Biochemist: The target is the dihydroneopterin aldolase MtpD C-terminal domain-containing protein from a Nitrososphaeria archaeon.

Target sequence: MTELDLARRYFSLKMNDRERAIFETGIALSTILHLLHGMPIPRSRSAVRRLERAMEEVAKTQPFRRRVRVKIYPRARGGVYGYDVARGENVYASVEVRYGSSSVIGELRWIRRLGYPLMYIKEIKNHGK

Starting minibinder: SRERRREVERELEELRRKLRGRGYDLYFFFVGDKVEFIVVDRRDGEELIFVYDVDDPDVLLVIKLVELMYS

This is the structural model for those sequences.
Amino acid sequence: MTELDLARRYFSLKMNDRERAIFETGIALSTILHLLHGMPIPRSRSAVRRLERAMEEVAKTQPFRRRVRVKIYPRARGGVYGYDVARGENVYASVEVRYGSSSVIGELRWIRRLGYPLMYIKEIKNHGK
Amino acid sequence: SRERRREVERELEELRRKLRGRGYDLYFFFVGDKVEFIVVDRRDGEELIFVYDVDDPDVLLVIKLVELMYS
């Protein structure tokens, strides 16, 4: 019985820990991409690092997220007054989710060959059982 | 909605207070269905400009993100 999962009763009883961890990982990656899309990218590297750390902290306030890493790659081209905005090609993220007996690592990464910011499950681990 | 707008306004007023103590000025305006807010670094005048729909479900989370960027 999970003392921190107040939402469990809304999920299908047929859903196992792995399925839940994968679902939460997908939500986490999508949220990161959504929040950053359109976000102004600071010009200085220190300000970019502040944004990366803030994104990691915000994303970790959600349950089951054990690790969150965000990298933002500024582009040289920007709008007037520094209105350069983040897009899928500017973002990397990695999320580790633990739910019950399962851990899942997902990534959000610009895949140059595909021309696409791909979100995918990189690794699944079961811890016993 | 008017209730959502009041909520966003309260959060931006609180953010302005916090940022002022940290060397940043915050200006915000409601124009139609959008809120625009601008963070200005007092040391060099650098601005970051944010524009969101007031009803965007993530706008309050973005305000928290901005607070953390300058914490």
């Amino acid at each position: 019985m999970t003392e921190l999962d107040l939402a469990r009763r809304y999920f299908s009883l047929k859903m196992n820990d792995r399925e839940r961890a994968i679902f939460e990982t997908g939500i986490a990656l999508s949220t990161i991409l959504h929040l950053l899309h359109g976000m102004p990218i600071p010009r200085s590297r220190s300000a970019v690092r502040r944004l990366e750390r803030a994104m990691e902290e915000v994303a970790k306030t959600q349950p089951f997220r054990r690790r969150v890493r965000v990298k933002i790659y500024p582009r040289a081209r920007g709008g007037v007054y520094g209105y350069d905005v983040a897009r899928g090609e500017n973002v990397y993220a990695s999320v580790e989710v633990r739910y019950g007996s399962s851990s899942v690592i997902g990534e959000l990464r610009w895949i140059r060959r595909l021309g696409y910011p791909l979100m995918y499950i990189k690794e699944i681990k079961n811890h016993g059982k | 909605s008017r209730e959502r707008r009041r909520e966003v306004e309260r959060e931006l007023e609180e953010l302005r207070r916090k940022l002022r103590g940290r060397g940043y000025d915050l200006y915000f305006f409601f124009v139609g269905d959008k809120v625009e807010f601008i963070v200005v670094d007092r040391r060099d005048g650098e601005e970051l400009i944010f524009v969101y729909d007031v009803d965007d479900p993530d706008v309050l989370l973005v305000i928290k993100l901005v607070e953390l960027m300058y914490s």

Structural biologist: Every structure and binding outcome here is computed by prediction rather than measured.

Biochemist: In the first trial, is I49Y predicted to give the target a stronger partner than the starting design?

Structural biologist: No, an equivalent one, so the start remains the reference, our best design so far. On the binder's third strand, I49 only grazes the target's P40 and Y83. Tyrosine rests against Y83, but the binder's L65 loses contact with the target's M39 and L51, which may cancel any benefit.

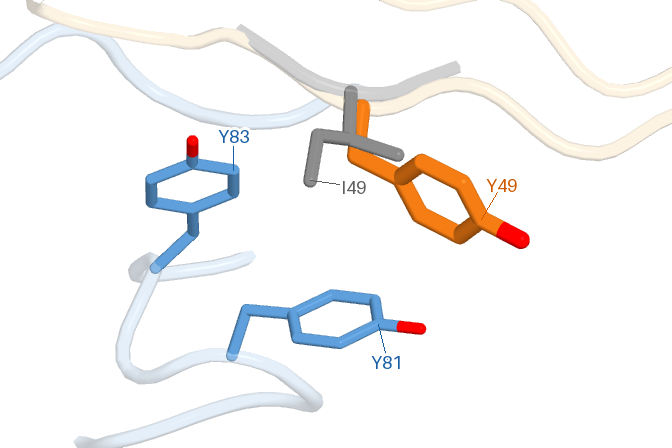
Close-up of I49Y with target Y81 and Y83, showing the old side chain in gray, the new one in orange and target residues in blue. Here and below, any dashes link polar atoms that lie close in one sampled model; the text counts only contacts that most of the models share.

Biochemist: Is E47F+Y70Q expected to be harmful or helpful to the complex?

Structural biologist: Harmful. In the reference, E47 on the third strand has no lasting target contact, and Y70 on the second helix just brushes the target's R50. The variant cannot be placed reliably on the target, and neither mutation can be singled out.

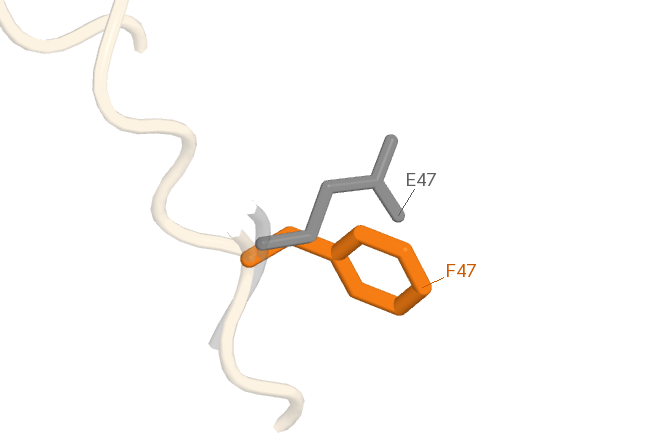
Close-up of E47F, with no target residue near enough to be drawn.

Biochemist: For M69F, which way does predicted binding move?

Structural biologist: Neither way. M69, on the second helix, lies against the target's L51 and makes a backbone hydrogen bond to its R50. Phenylalanine spreads over target P42, A47, R50 and L51, but that bond disappears. The binder's L48 also leaves P42, and its D58 stops hydrogen bonding to target H34. The larger ring seems to trade some contacts for others.

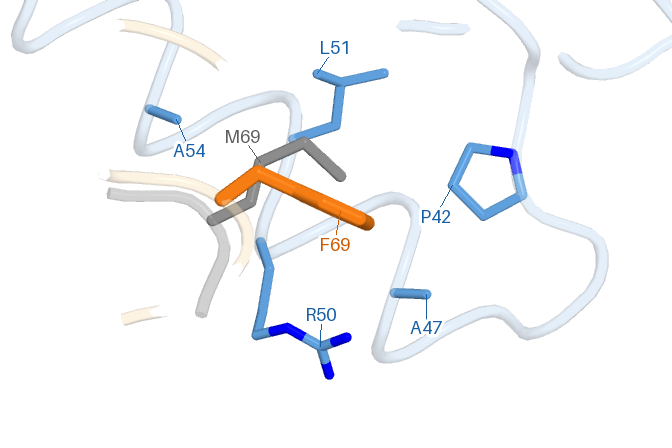
Close-up of M69F with target P42, A47, R50, L51 and A54.

Biochemist: Predicted gain, loss or no change from Y70R?

Structural biologist: Loss, and the binding mode becomes uncertain. The tyrosine's faint contact with target R50 hardly accounts for that. Arginine could repel R50, or the ring may support the binder's own structure.

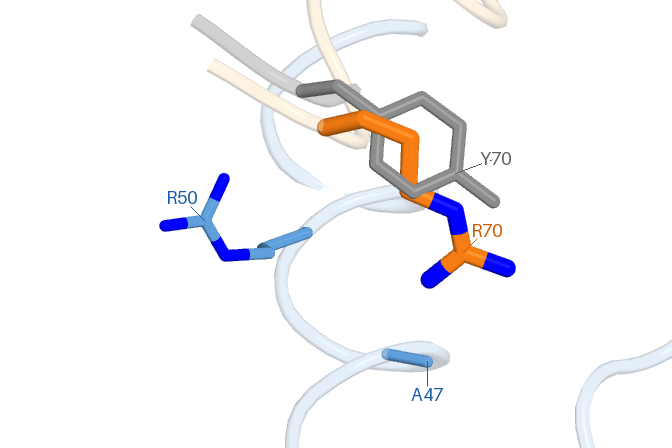
Close-up of Y70R with target A47 and R50.

Biochemist: Does L48I+M69Q bring about stronger modelled binding than the reference?

Structural biologist: No, it weakens, and no dependable complex emerges. L48, on the third strand, normally meets the target's P42, while M69 covers its L51. Branching near the backbone at 48 or a polar amide at 69 could disturb these nonpolar contacts, but the trial does not separate them.

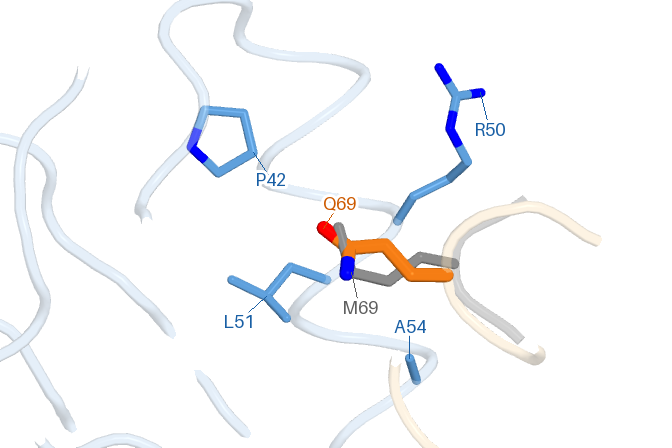
Close-up of M69Q with target P42, R50, L51 and A54.

Biochemist: Does D58R+M69D weaken predicted binding?

Structural biologist: Yes, it does, leaving the binder's placement in doubt. D58, on the second helix, hydrogen bonds to the target's H34 and touches its L35. This pair reverses that residue's charge and puts a carboxylate where M69 meets the target's hydrophobic L51. Either could be costly.

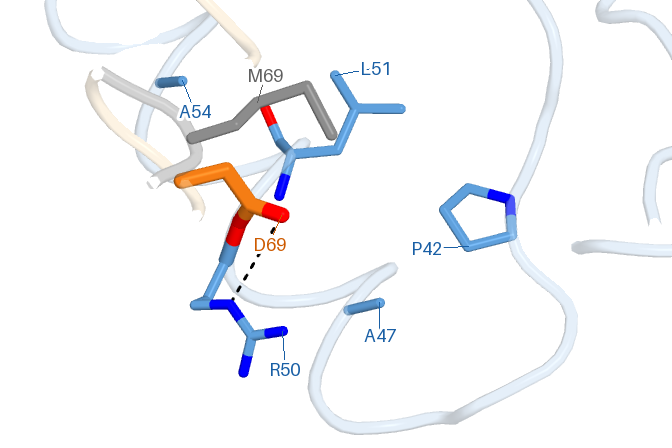
Close-up of M69D with target P42, A47, R50, L51 and A54.

Biochemist: Would L48M+M69L be expected to give the target a stronger partner?

Structural biologist: No, a weaker one, without a trustworthy docked arrangement. Both side chains stay hydrophobic, so greasiness alone appears insufficient near the target's P42 and L51. Shape may matter at one or both binder positions.

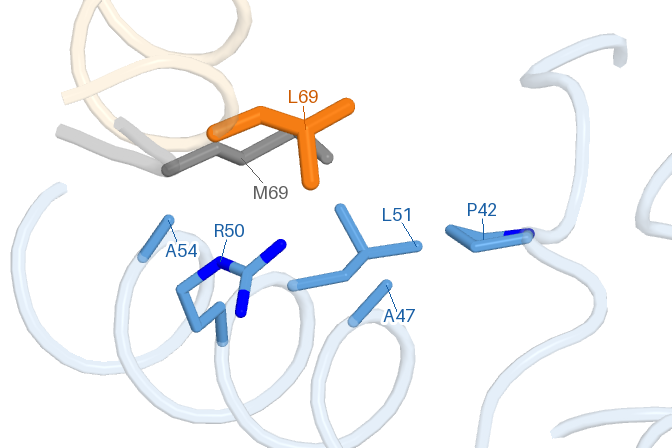
Close-up of M69L with target P42, A47, R50, L51 and A54.

Biochemist: Is Y70D harmful or helpful in the prediction?

Structural biologist: Harmful, and again the complex is poorly defined. Aspartate might have paired with the target's R50, yet it fails just as arginine does. Charge repulsion cannot explain both, so I infer that the tyrosine itself matters, perhaps to the binder's fold.

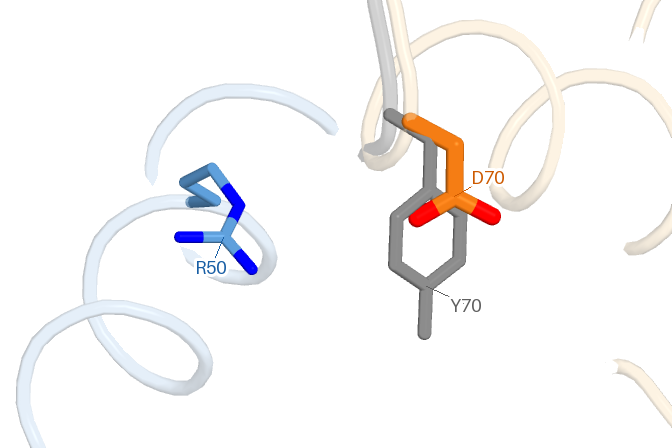
Close-up of Y70D with target R50.

Biochemist: What direction does computed binding take with D58Y?

Structural biologist: Upward, and this becomes the reference. Aspartate hydrogen bonds to the target's H34 and touches L35. Tyrosine gives up the bond and lies against T31 and H34. A broad aromatic ring probably covers this helical surface better than a small charged group, which is also costly to strip of water.

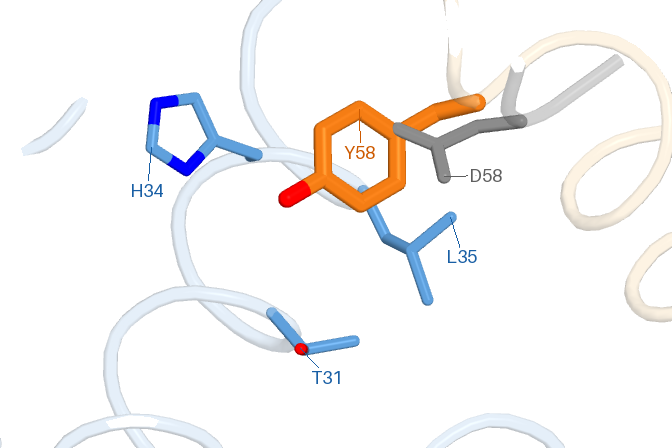
Close-up of D58Y with target T31, H34 and L35.

Biochemist: Gain, loss or no change from I49L+L65V?

Structural biologist: A large predicted gain, and both mutations join the reference. At 49, leucine skims the target's P40 and Y83 just as isoleucine does. On the second helix, L65 reaches target M39, L51, A54, M55 and V58, whereas valine keeps only M55 and V58. The smaller side chain may let the helix settle better, but the contacts do not establish that, and neither mutation is tested alone here.

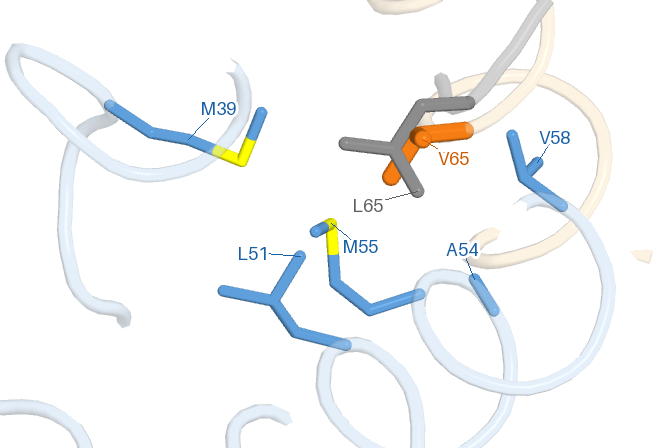
Close-up of L65V with target M39, L51, A54, M55 and V58.

Biochemist: Does L61D bring about stronger predicted binding?

Structural biologist: No, it roughly matches the reference, which stays as it is. L61, on the second helix, leans on the target's L35, while aspartate only grazes target L35 and V58. Exchanging a hydrophobic contact for a charge costs surprisingly little, suggesting that this position is peripheral.

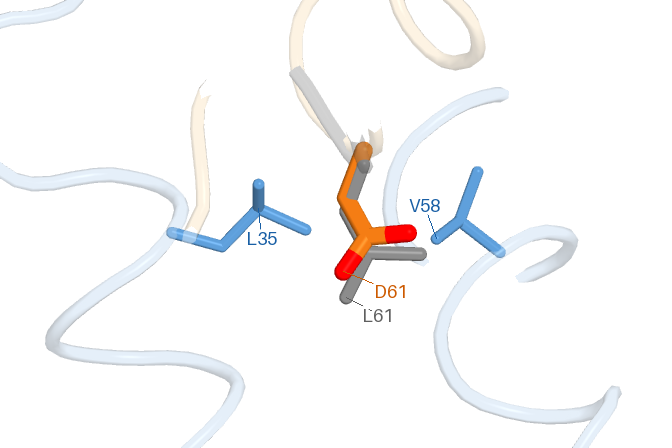
Close-up of L61D with target L35 and V58.

Biochemist: Does E47K+L49I weaken modelled binding?

Structural biologist: No, it looks unaffected. Lysine at 47 loses the glutamate's slight contact with target Y83, while isoleucine at 49 rests against Y83 and makes a backbone hydrogen bond to it. Since restoring isoleucine costs nothing evident, L65V looks the likelier source of the earlier gain, although E47K clouds the comparison.

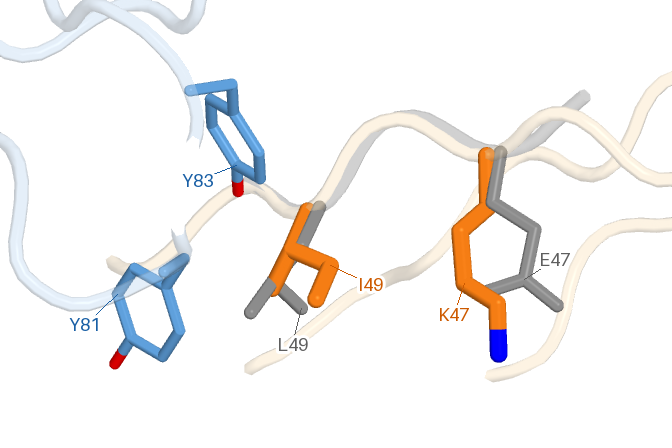
Close-up of L49I and E47K with target Y81 and Y83.

Biochemist: Does L49M give the target a stronger partner in the prediction?

Structural biologist: No, an equivalent one. Methionine replaces leucine's glancing contacts at the target's P40 and Y83 with a backbone hydrogen bond to Y83. Such a bond needs no particular side chain, which may be why methionine offers no advantage.

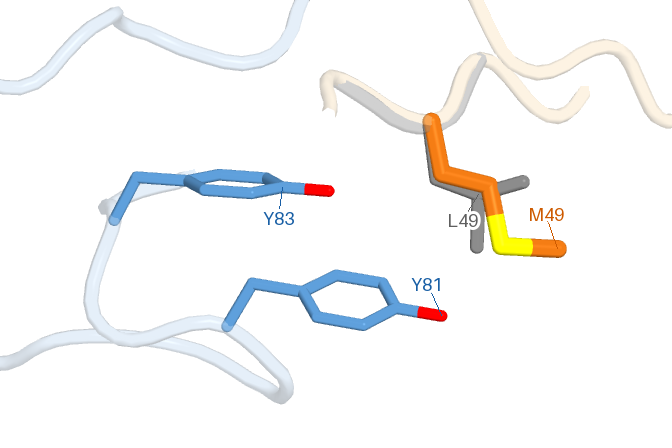
Close-up of L49M with target Y81 and Y83.

Biochemist: Is L49Y predicted to be harmful or helpful?

Structural biologist: Neither, it is roughly neutral. The ring sits against the target's Y83 more fully than leucine does, yet brings no benefit, as in the first trial. Extra contact with this loop residue seems to count for little, and the reference keeps L49.

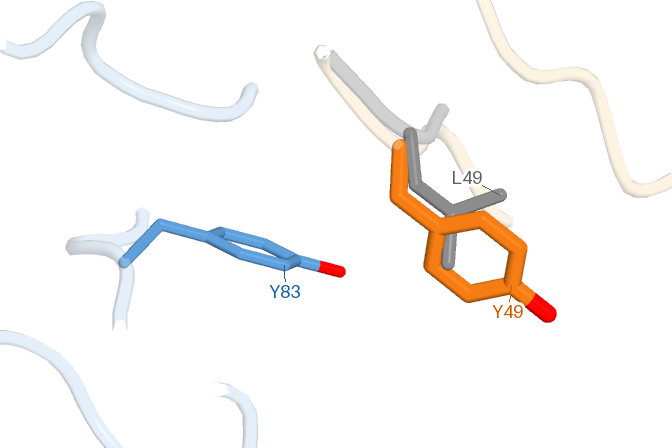
Close-up of L49Y with target Y83.

Biochemist: For F50M+L68F, which way does expected binding go?

Structural biologist: Sharply downward. F50, on the third strand, covers the target's loop residues M39 and P40, but methionine retains only P40. On the second helix, phenylalanine at 68 keeps leucine's contacts with target A54 and E57 and adds V58. The binder's L48 also comes away from target P42. A looser hold on the loop, crowding between the helices, or both could be responsible.

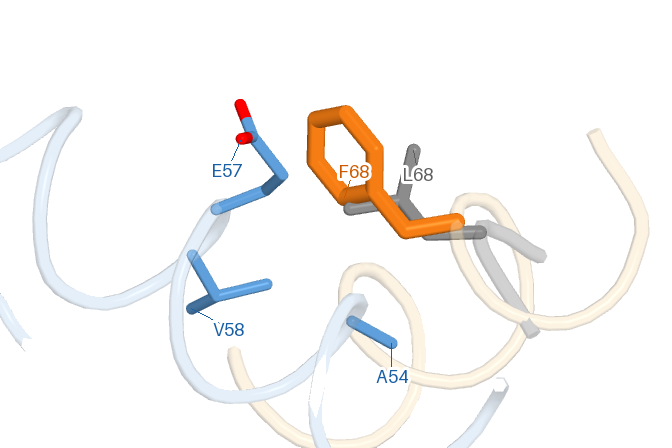
Close-up of L68F with target A54, E57 and V58.

Biochemist: Gain, loss or no change predicted for E46Y?

Structural biologist: No change. Glutamate, on the third strand, is only marginally in contact with the target's R43, and tyrosine is equally tentative with P42 and R43. The position probably lies too near the rim for either the charge or the ring to matter.

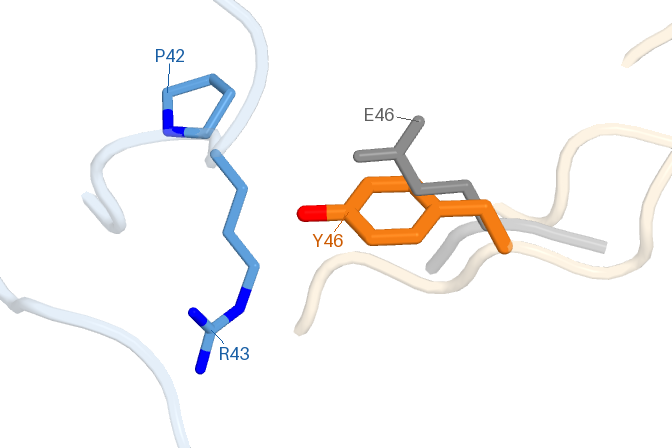
Close-up of E46Y with target P42 and R43.

Biochemist: Does Y52R bring about stronger computed binding than the reference?

Structural biologist: Yes, stronger binding is predicted, and R52 is carried forward. Tyrosine, on the third strand, merely brushes the target's L35, G38 and M39. Arginine hydrogen bonds to the backbone of L35 and H37, where a target helix gives way to a loop. Helix ends like this expose carbonyl oxygens, which plausibly suit a long, positively charged hydrogen bond donor.

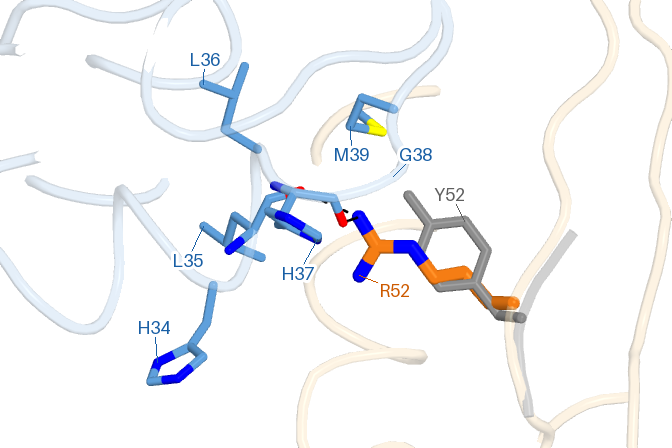
Close-up of Y52R with target H34, L35, L36, H37, G38 and M39.

Biochemist: Does E47L+L49Y weaken predicted binding?

Structural biologist: Yes, greatly. In the current reference, E47 grazes the target's Y83 and L49 makes a backbone hydrogen bond to it. In the variant, L47 takes over that bond and Y49 lies against target Y81. The binder's R52 gains a bond to the backbone of target H34, but its M69 no longer nestles against target R50. The strand may have shifted unfavorably. L49Y alone is neutral on the previous reference, so E47L or the combination is suspect.

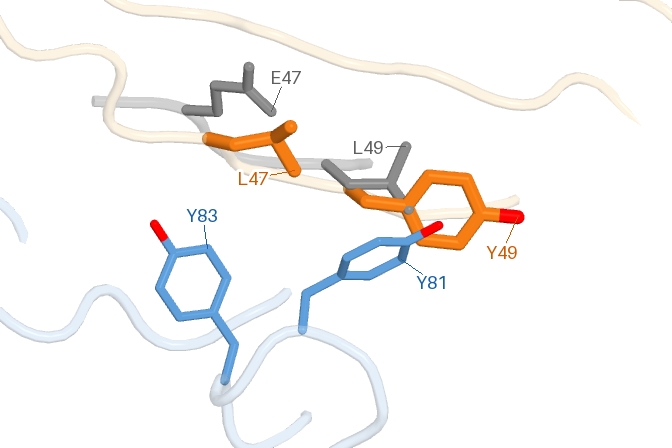
Close-up of L49Y and E47L with target Y81 and Y83.

Biochemist: Is R52M+L68V expected to give the target a stronger partner?

Structural biologist: No, a much weaker one. Methionine cannot make arginine's hydrogen bonds to the backbone of target L35 and H37, and finds no stable contact. Valine at 68 keeps target A54 and E57 and adds V58. The binder's L49 gains side-chain contact with target Y83, but its M69 loses the backbone bond to R50. Losing arginine is a plausible cause, though L68V may contribute.

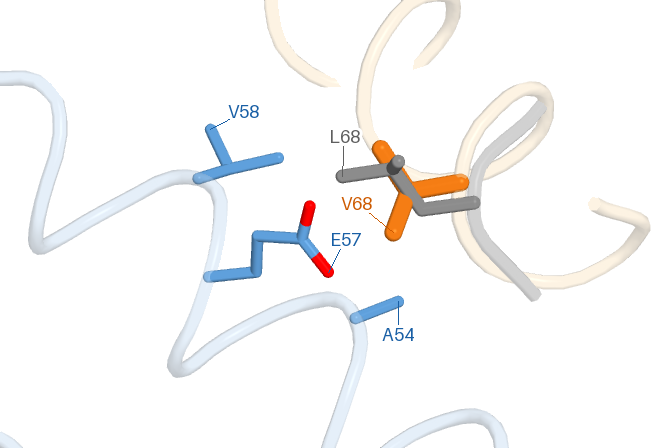
Close-up of L68V with target A54, E57 and V58.

Biochemist: Which design comes out best overall?

Structural biologist: The one carrying I49L+Y52R+D58Y+L65V. It is predicted to bind far better than the start, with a confidently modelled interface.

Final sequence: SRERRREVERELEELRRKLRGRGYDLYFFFVGDKVEFIVVDRRDGEELLFVRDVDDPYVLLVIKVVELMYS

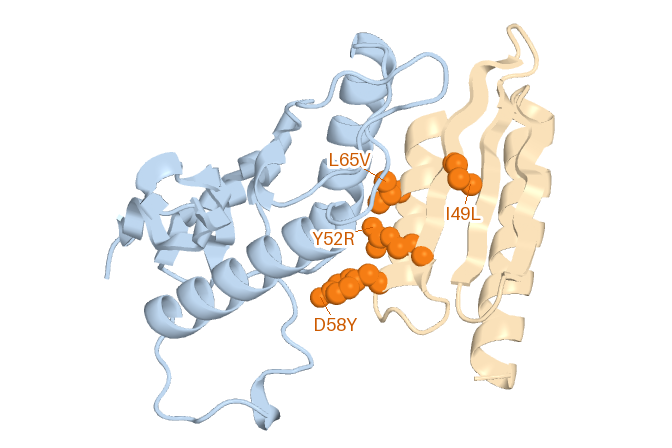
The whole final complex, with the target in pale blue, the binder in pale orange and side chains that differ from the start as orange spheres.

Biochemist: What does this target want from a binder?

Structural biologist: The predictions favor a largely hydrophobic face built from a strand and a helix, with a polar anchor. On the binder's third strand, L48 meets the target's P40, P42 and Y83, F50 covers M39 and P40, and L49 makes a backbone hydrogen bond to Y83. Arginine at 52 supplies the anchor, bonding to the target's backbone at L35 and H37.

On the second helix, they favor an aromatic ring at 58 against the target's T31, H34 and L35, and probably a compact valine at 65 against M55 and V58. Leucine at 68 lies over target A54 and E57, and methionine at 69 over R50 and L51. The binder's V62 adds contact with target M39, and its K64 with target V58. Positions 46, 49 and 61 tolerate the single substitutions tried, without benefit.

Biochemist: And what should a designer avoid?

Structural biologist: The predictions argue against replacing Y70 with a charged residue, despite its slight contact with the target. They also suggest caution over changing L48, F50, R52 or L68, putting a polar residue or leucine at 69, or making 47 hydrophobic, though those losses all come from paired mutations. Added contact alone is a poor guide: larger rings at 49 and 69 bring no predicted gain, while the large improvement comes from a pair that shrinks the side chain at 65.